# A nanobody against a Bacillus phage portal protein

Target, a phage portal protein from Bacillus: MIYIINNHSIVYDKNYLTEDELENAWVIESIPKPENKVGFIPILCIDKDDKKIWYEYEEKPLTVEEKMKHLESENVQLGQQVSGLEIQLLQRDKDVELLGKTVTDLEIEVLKFQTGGTK

Starting nanobody, numbered sequentially: QVQLVESGGGLVQPGGSLRLSCAASGFTISNVPTAWFRQAPGKEREGVSWLWGDDGGTTYVDSVKDRFTISRHNANNTVYLQMNMLKPEDTAIYYCAAFYPRRSSKYWRIYLYWGQGTQVTVSS

The predicted pose of the binder on its target:
């Protein structure tokens, strides 16, 4: 038998409990077995009020080497995004320059028409 | 940063003895429930012995009772597993675990921190 006291302490031997602790203990036969999730650690969750015991899973903390590899990959991806945006900006700058030239060319043609200078 | 590091494994003949060590860093091991688990080839990891509180409460599975002794030495922040009268069926990777409680807003979350494991091989 397993004794859960103080909503989080797991005691396997009732001889280590005071009378009050034993009286108030949540007694269960076993703790559920966690799923084996690669890359995750199981966190045992205890809610005595709802009489629930379950697992939540968190990603394992990365080693320094693993963190560096992850950051390098993110850095490369961000660099690619920045380069893509820079190309977009250059294309928009060229579009604006072309539009300005087109407007200027049209203004010149309108001026020629208004002054009768066409041939 | 919480870390558990096991040592003391090796090759031993049946009937022999080994003492495994689990050095904790990043927290003080006193009053933190700890345990030894083992995983034999082709089997699921299973609990072997448990230690809780500074009062020295211990629990053992029947297959190792009276042969294995779990203990805590607070001065060097280390938990030990003394293994005597070793049998070939004790062959496994032995893992140290700590059960570290943290309060969520509504319920308790108990983190199971694990060491990397140490190999124990009992063979003639």

Every structure and effect here comes from comparing computed predictions, and none is measured.

## The CDR3 loop and its surroundings

Problem: Binder I110 rests against target H8 and L44, sharing a backbone hydrogen bond with L44. Is predicted binding lower or higher after I110L?

Solution: Lower, so the starting design remains our reference, the best design so far. The mutant has no reliable pose. Leucine matches isoleucine in size, which suggests that branching matters here.

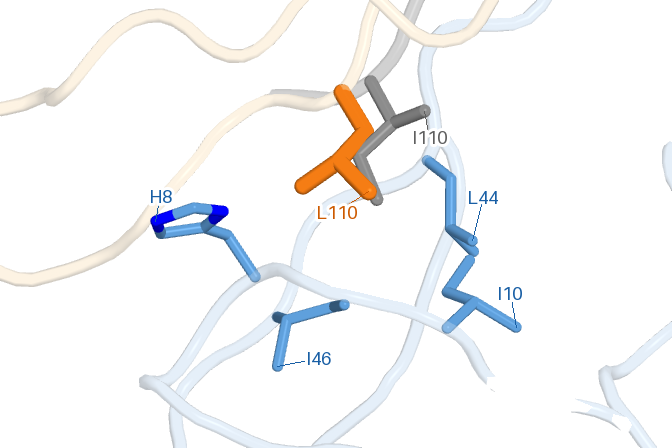
I110L beside target H8, I10, L44 and I46, with the old side chain gray, the new one orange and target residues blue. These views use one predicted model apiece and draw its polar contacts as dashes; a bond that most other predictions lack is treated as absent in the text.

Problem: Binder Y107 lies against target C45, D47, W54 and E56, hydrogen-bonding to E56. Is Y107E predicted to bind better, worse or the same?

Solution: Worse, and its placement is uncertain. Glutamate removes the ring and probably brings an unwelcome negative charge near target D47 and E56.

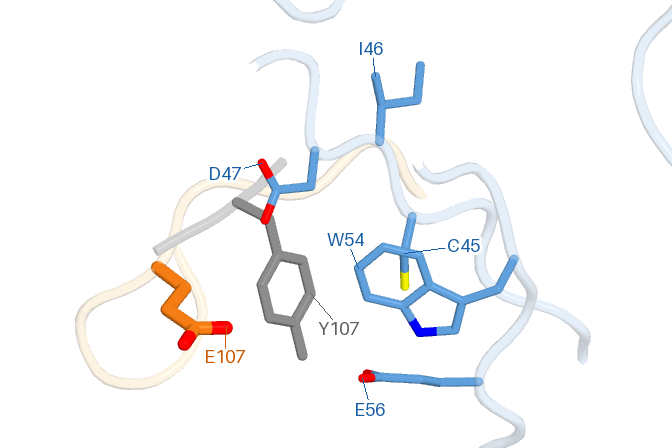
Y107E, overlaid on the reference pose, near target C45, D47, W54 and E56.

Problem: Binder R109 touches target I43 and forms salt bridges with E56 and E58. What does R109F do to affinity?

Solution: Predicted affinity decreases, and no dependable pose emerges. Phenylalanine might still cover I43, but it cannot pair with the glutamates.

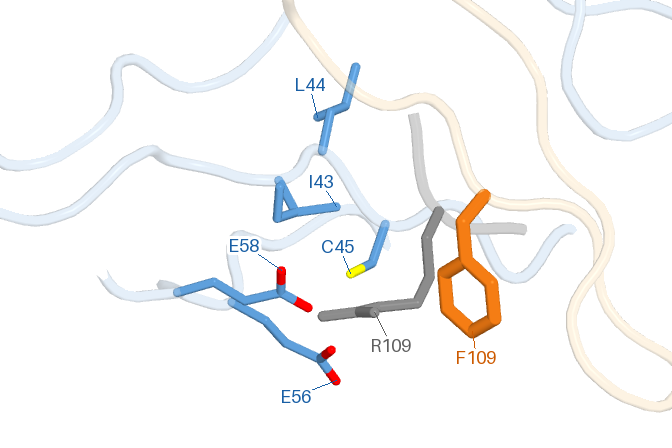
R109F, overlaid on the reference pose, near target I43, E56 and E58.

Problem: Binder T59 grazes target Y12, while binder K106 pairs with target D50, and binder R109 with target E56 and E58. Is binding lower or higher after T59V, K106E and R109Y?

Solution: Predicted binding is lower, with the pose unresolved. Removing two positive charges opposite acidic residues is a plausible cause, but no single swap can be blamed.

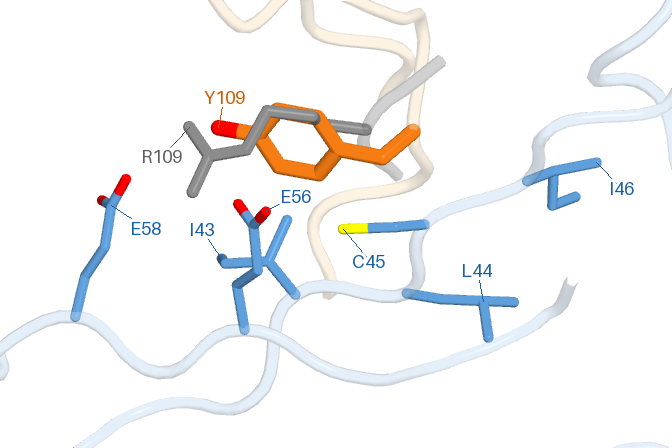
R109Y, overlaid on the reference pose, near target I43, E56 and E58.

Problem: Return to binder Y107, against target C45, D47, W54 and E56. Is Y107M better, worse or the same?

Solution: Worse in the prediction, with no trustworthy placement. Methionine is uncharged, so both swaps here may suffer from losing tyrosine's ring, its hydroxyl or both.

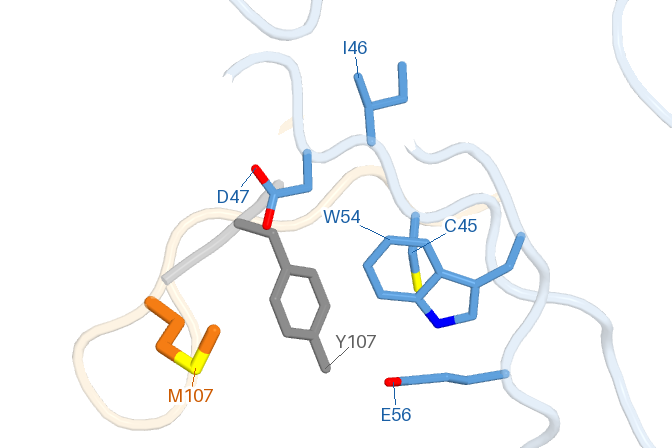
Y107M, overlaid on the reference pose, near target C45, D47, W54 and E56.

Problem: Binder P101 leans on target H8. How does P101V affect affinity?

Solution: Modelled affinity decreases. The pose is too uncertain for contacts to explain why, though valine's branching next to the backbone may fit this loop poorly.

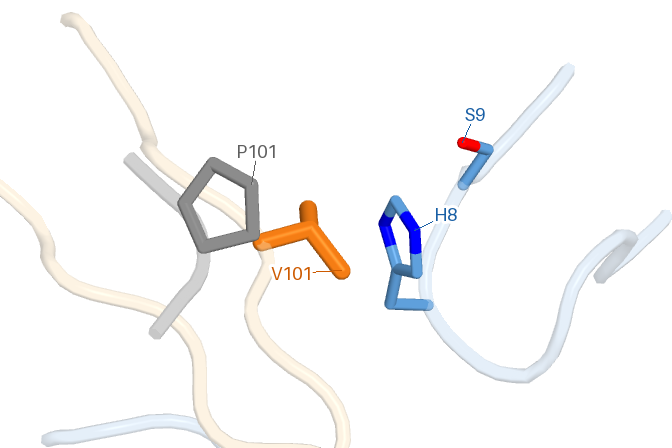
P101V, overlaid on the reference pose, near target H8 and S9.

Problem: Binder L112 makes no lasting contact with the target. Is predicted binding lower or higher after L112P?

Solution: Far higher, and this mutant becomes the reference. The pose shifts: P112 meets target I41, and binder Y111 stops packing against target E58. Proline restricts the backbone, so it may hold CDR3 in a favorable shape while adding a nonpolar contact.

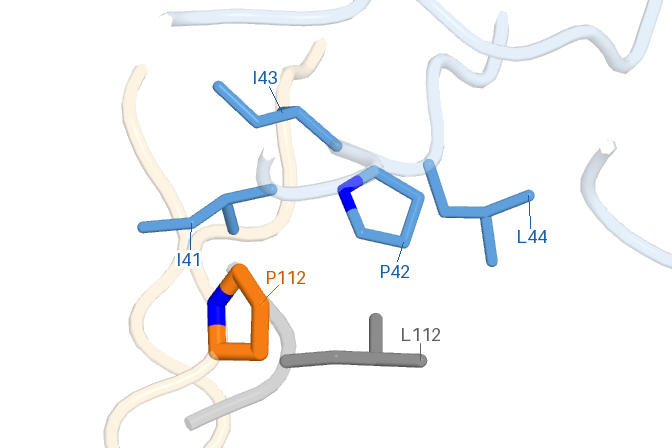
L112P near target I41, P42, I43 and L44.

## CDR2 and neighboring loops

Problem: Binder G57 only brushes target Y16. Is G57R predicted to bind better, worse or the same?

Solution: Better, making it the new reference. R57 hydrogen-bonds to the backbone of target Y16 and forms a salt bridge with target E21. Binder W52 trades target Y12 for V11, Y16 and L17, while binder T58 loses a backbone hydrogen bond to Y16. Arginine's reach and charge probably anchor this side of the interface.

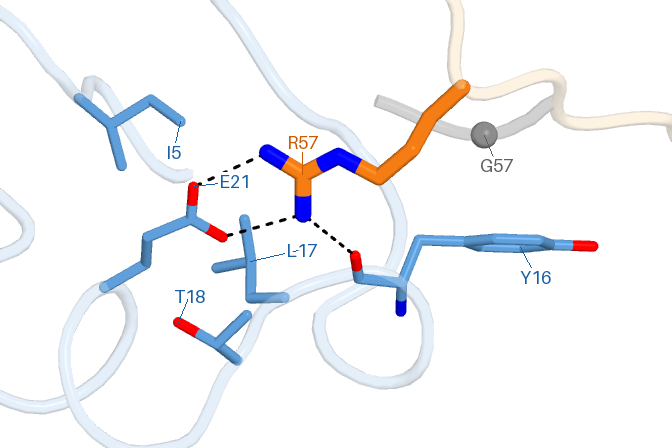
G57R near target Y16, L17 and E21.

Problem: Binder W52 covers target V11, Y16 and L17, binder R57 holds target Y16 and E21, and binder P112 meets target I41. What do W52Y, R57S and P112I together do to affinity?

Solution: Predicted affinity falls sharply. Y52 merely skims the target, S57 touches target Y16 without arginine's polar bonds, and I112 meets target L44. New contacts elsewhere, including a salt bridge from binder E44 to target K33, do not compensate. Losing both earlier helpful swaps is the likely cause, though their shares are unknown.

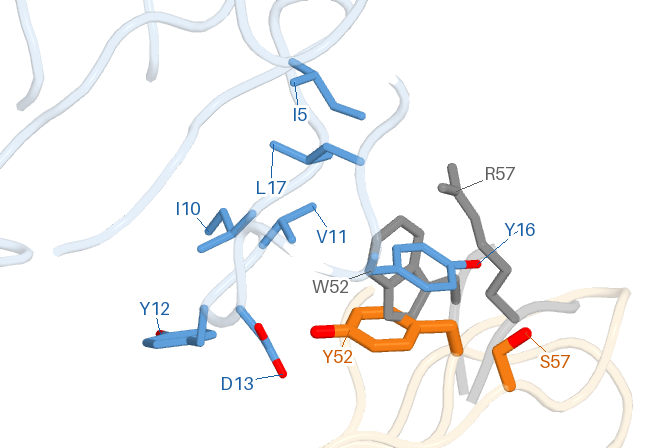
W52Y and R57S near target I10, V11, Y12 and Y16.

Problem: Binder R57 bonds to target Y16 and E21, binder P101 touches target H8, and binder Y111 contacts target I43 and E58. Is predicted binding lower or higher after R57I, P101A and Y111K?

Solution: Lower. A101 retains target H8, and K111 retains target I43 while forming a salt bridge with E58. I57 only rests against target Y16, and binder W52 exchanges its partners for target I10. Arginine's missing bonds may be responsible, but this mutant does not isolate them.

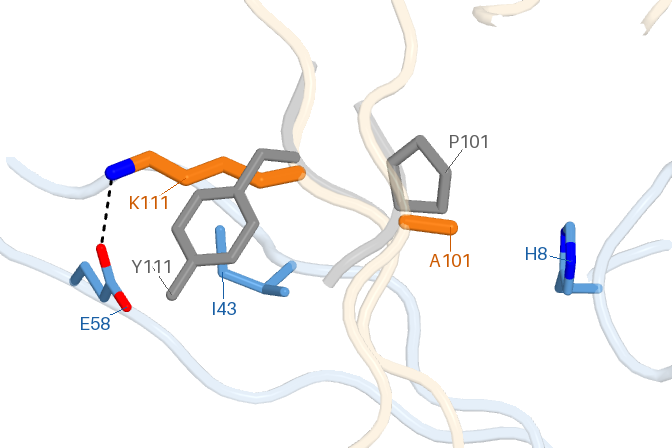
Y111K and P101A near target H8, I43 and E58.

Problem: Binder P33, in CDR1, has no stable partner. Binder W52 covers target V11, Y16 and L17, and binder P101 touches target H8. Is the mutant with P33D, W52Y and P101Y better, worse or the same?

Solution: Better by prediction, so all three enter the reference. D33 hydrogen-bonds to target S9. Y52 lies along target S9, I10 and V11, bonding to the I10 backbone. Y101 retains target H8, which gains a hydrogen bond from binder D54. The added bonds plausibly outweigh binder Y111 losing target E58 and binder D62 approaching the like-charged target D13. Credit belongs to the combination, especially as W52Y also appears in a much poorer mutant.

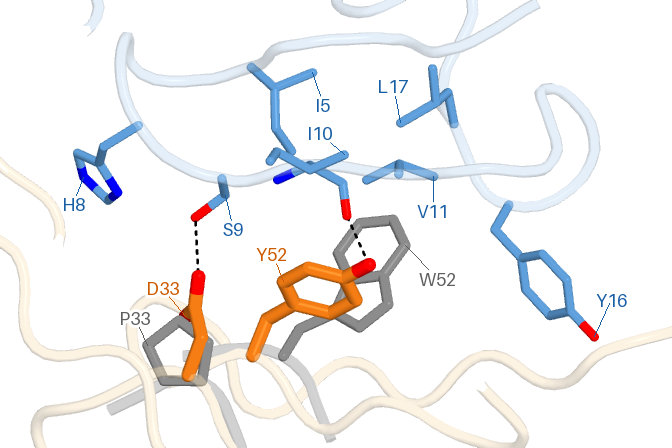
W52Y and P33D near target H8, S9, I10 and V11.

Problem: Binder Y52 now lines target S9, I10 and V11. How does Y52R affect affinity?

Solution: Computed affinity decreases greatly. R52 forms a salt bridge with target E21 but gives up tyrosine's contacts, and binder D54 loses its hydrogen bonds to target N6 and H8. An extra charge pair apparently cannot replace a well-seated ring.

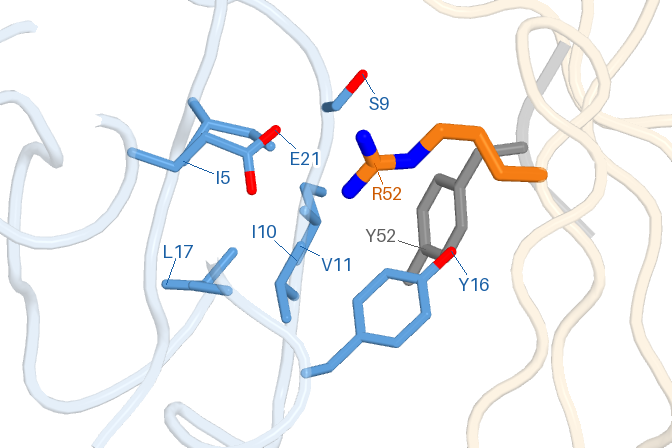
Y52R near target S9, I10, V11 and E21.

## Along CDR3 and across to CDR2

Problem: Binder R102 has no consistent target partner. Is predicted binding lower or higher after R102E?

Solution: Neither; it is essentially the same, and the reference stands. E102 also lacks a partner, which probably explains why reversing the charge matters so little.

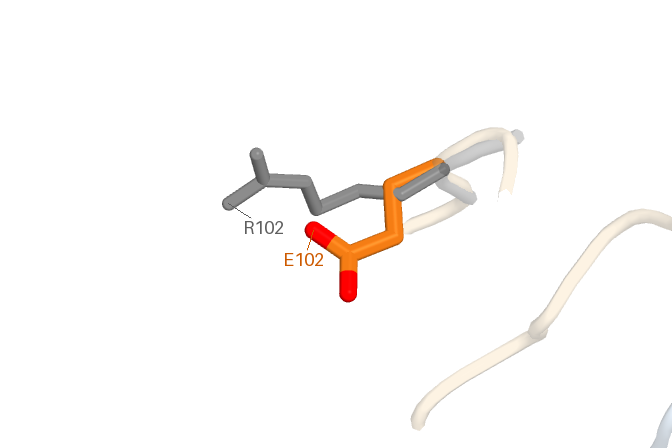
R102E, with no target residue close enough to draw.

Problem: Binder R57 bonds to target Y16 and E21, binder Y107 hydrogen-bonds to target E56 beside W54, and binder Y111 touches target I43. Is the mutant with R57E, Y107F and Y111F predicted to bind better, worse or the same?

Solution: Far worse, with no convincing pose. E57 could repel target E21, and F107 lacks the hydroxyl that bonds to E56, but the three effects cannot be separated.

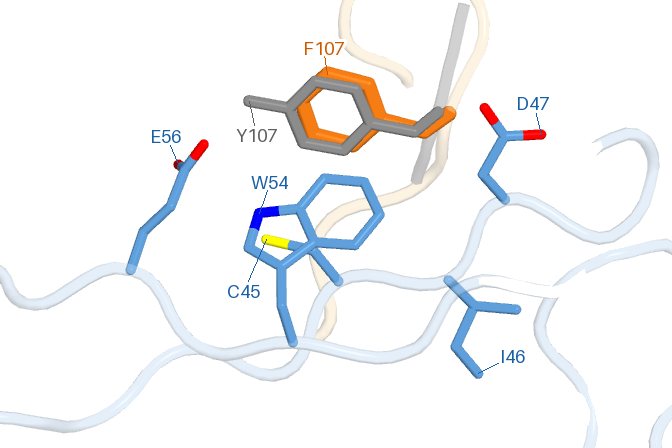
Y107F near target C45, D47, W54 and E56.

Problem: Take binder Y111 alone, resting on target I43. What does Y111N do to affinity?

Solution: It has no discernible effect on predicted affinity, so the reference keeps tyrosine. N111 still touches I43, suggesting that the ring is dispensable here.

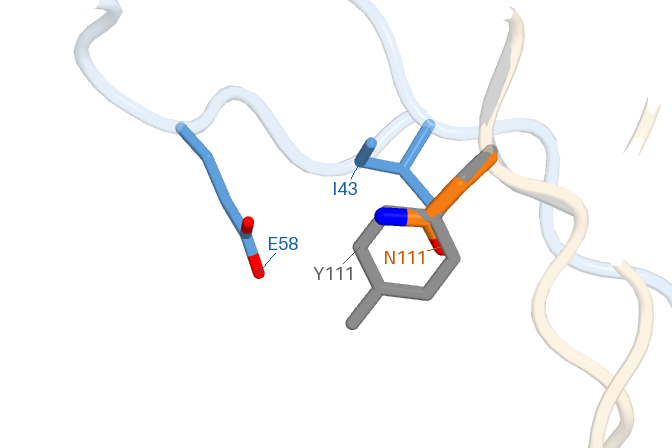
Y111N near target I43 and E58.

## The whole interface

The best design carries P33D, W52Y, G57R, P101Y and L112P. Its interface is confidently modelled, and it is predicted to bind far better than the start.

Its sequence: QVQLVESGGGLVQPGGSLRLSCAASGFTISNVDTAWFRQAPGKEREGVSWLYGDDGRTTYVDSVKDRFTISRHNANNTVYLQMNMLKPEDTAIYYCAAFYYRRSSKYWRIYPYWGQGTQVTVSS

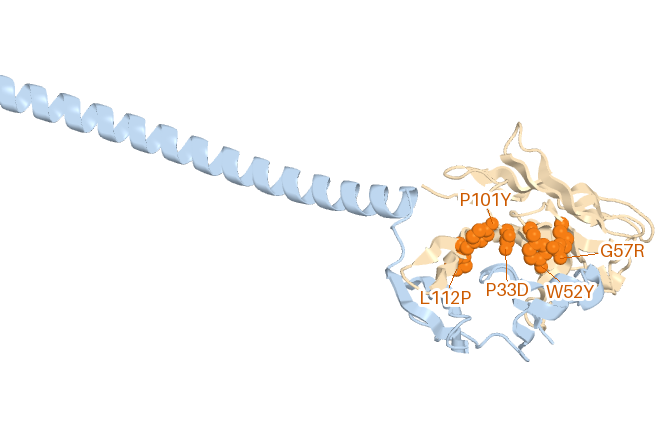
The final complex, with the target pale blue, the binder pale orange and side chains that differ from the start as orange spheres.

What does this target want? The predictions favor a binder whose W108 and I110 pair backbones with target I46 and L44. Around them, they favor tyrosine at binder 107 against target W54 and E56, arginine at 109 facing target E56 and E58, proline at 112 beside target I41, and probably lysine at 106 near target D47 and D50.

In CDR2, they favor arginine at 57, reaching target Y16 and E21, and an aromatic ring at 52, with tyrosine doing well alongside binder D33 and Y101. Binder positions 102 and 111 appear more tolerant. The predictions argue against leucine at 110, valine at 101, removing the rings at 52 or 107, and giving up the positive charges that face the target's acidic residues.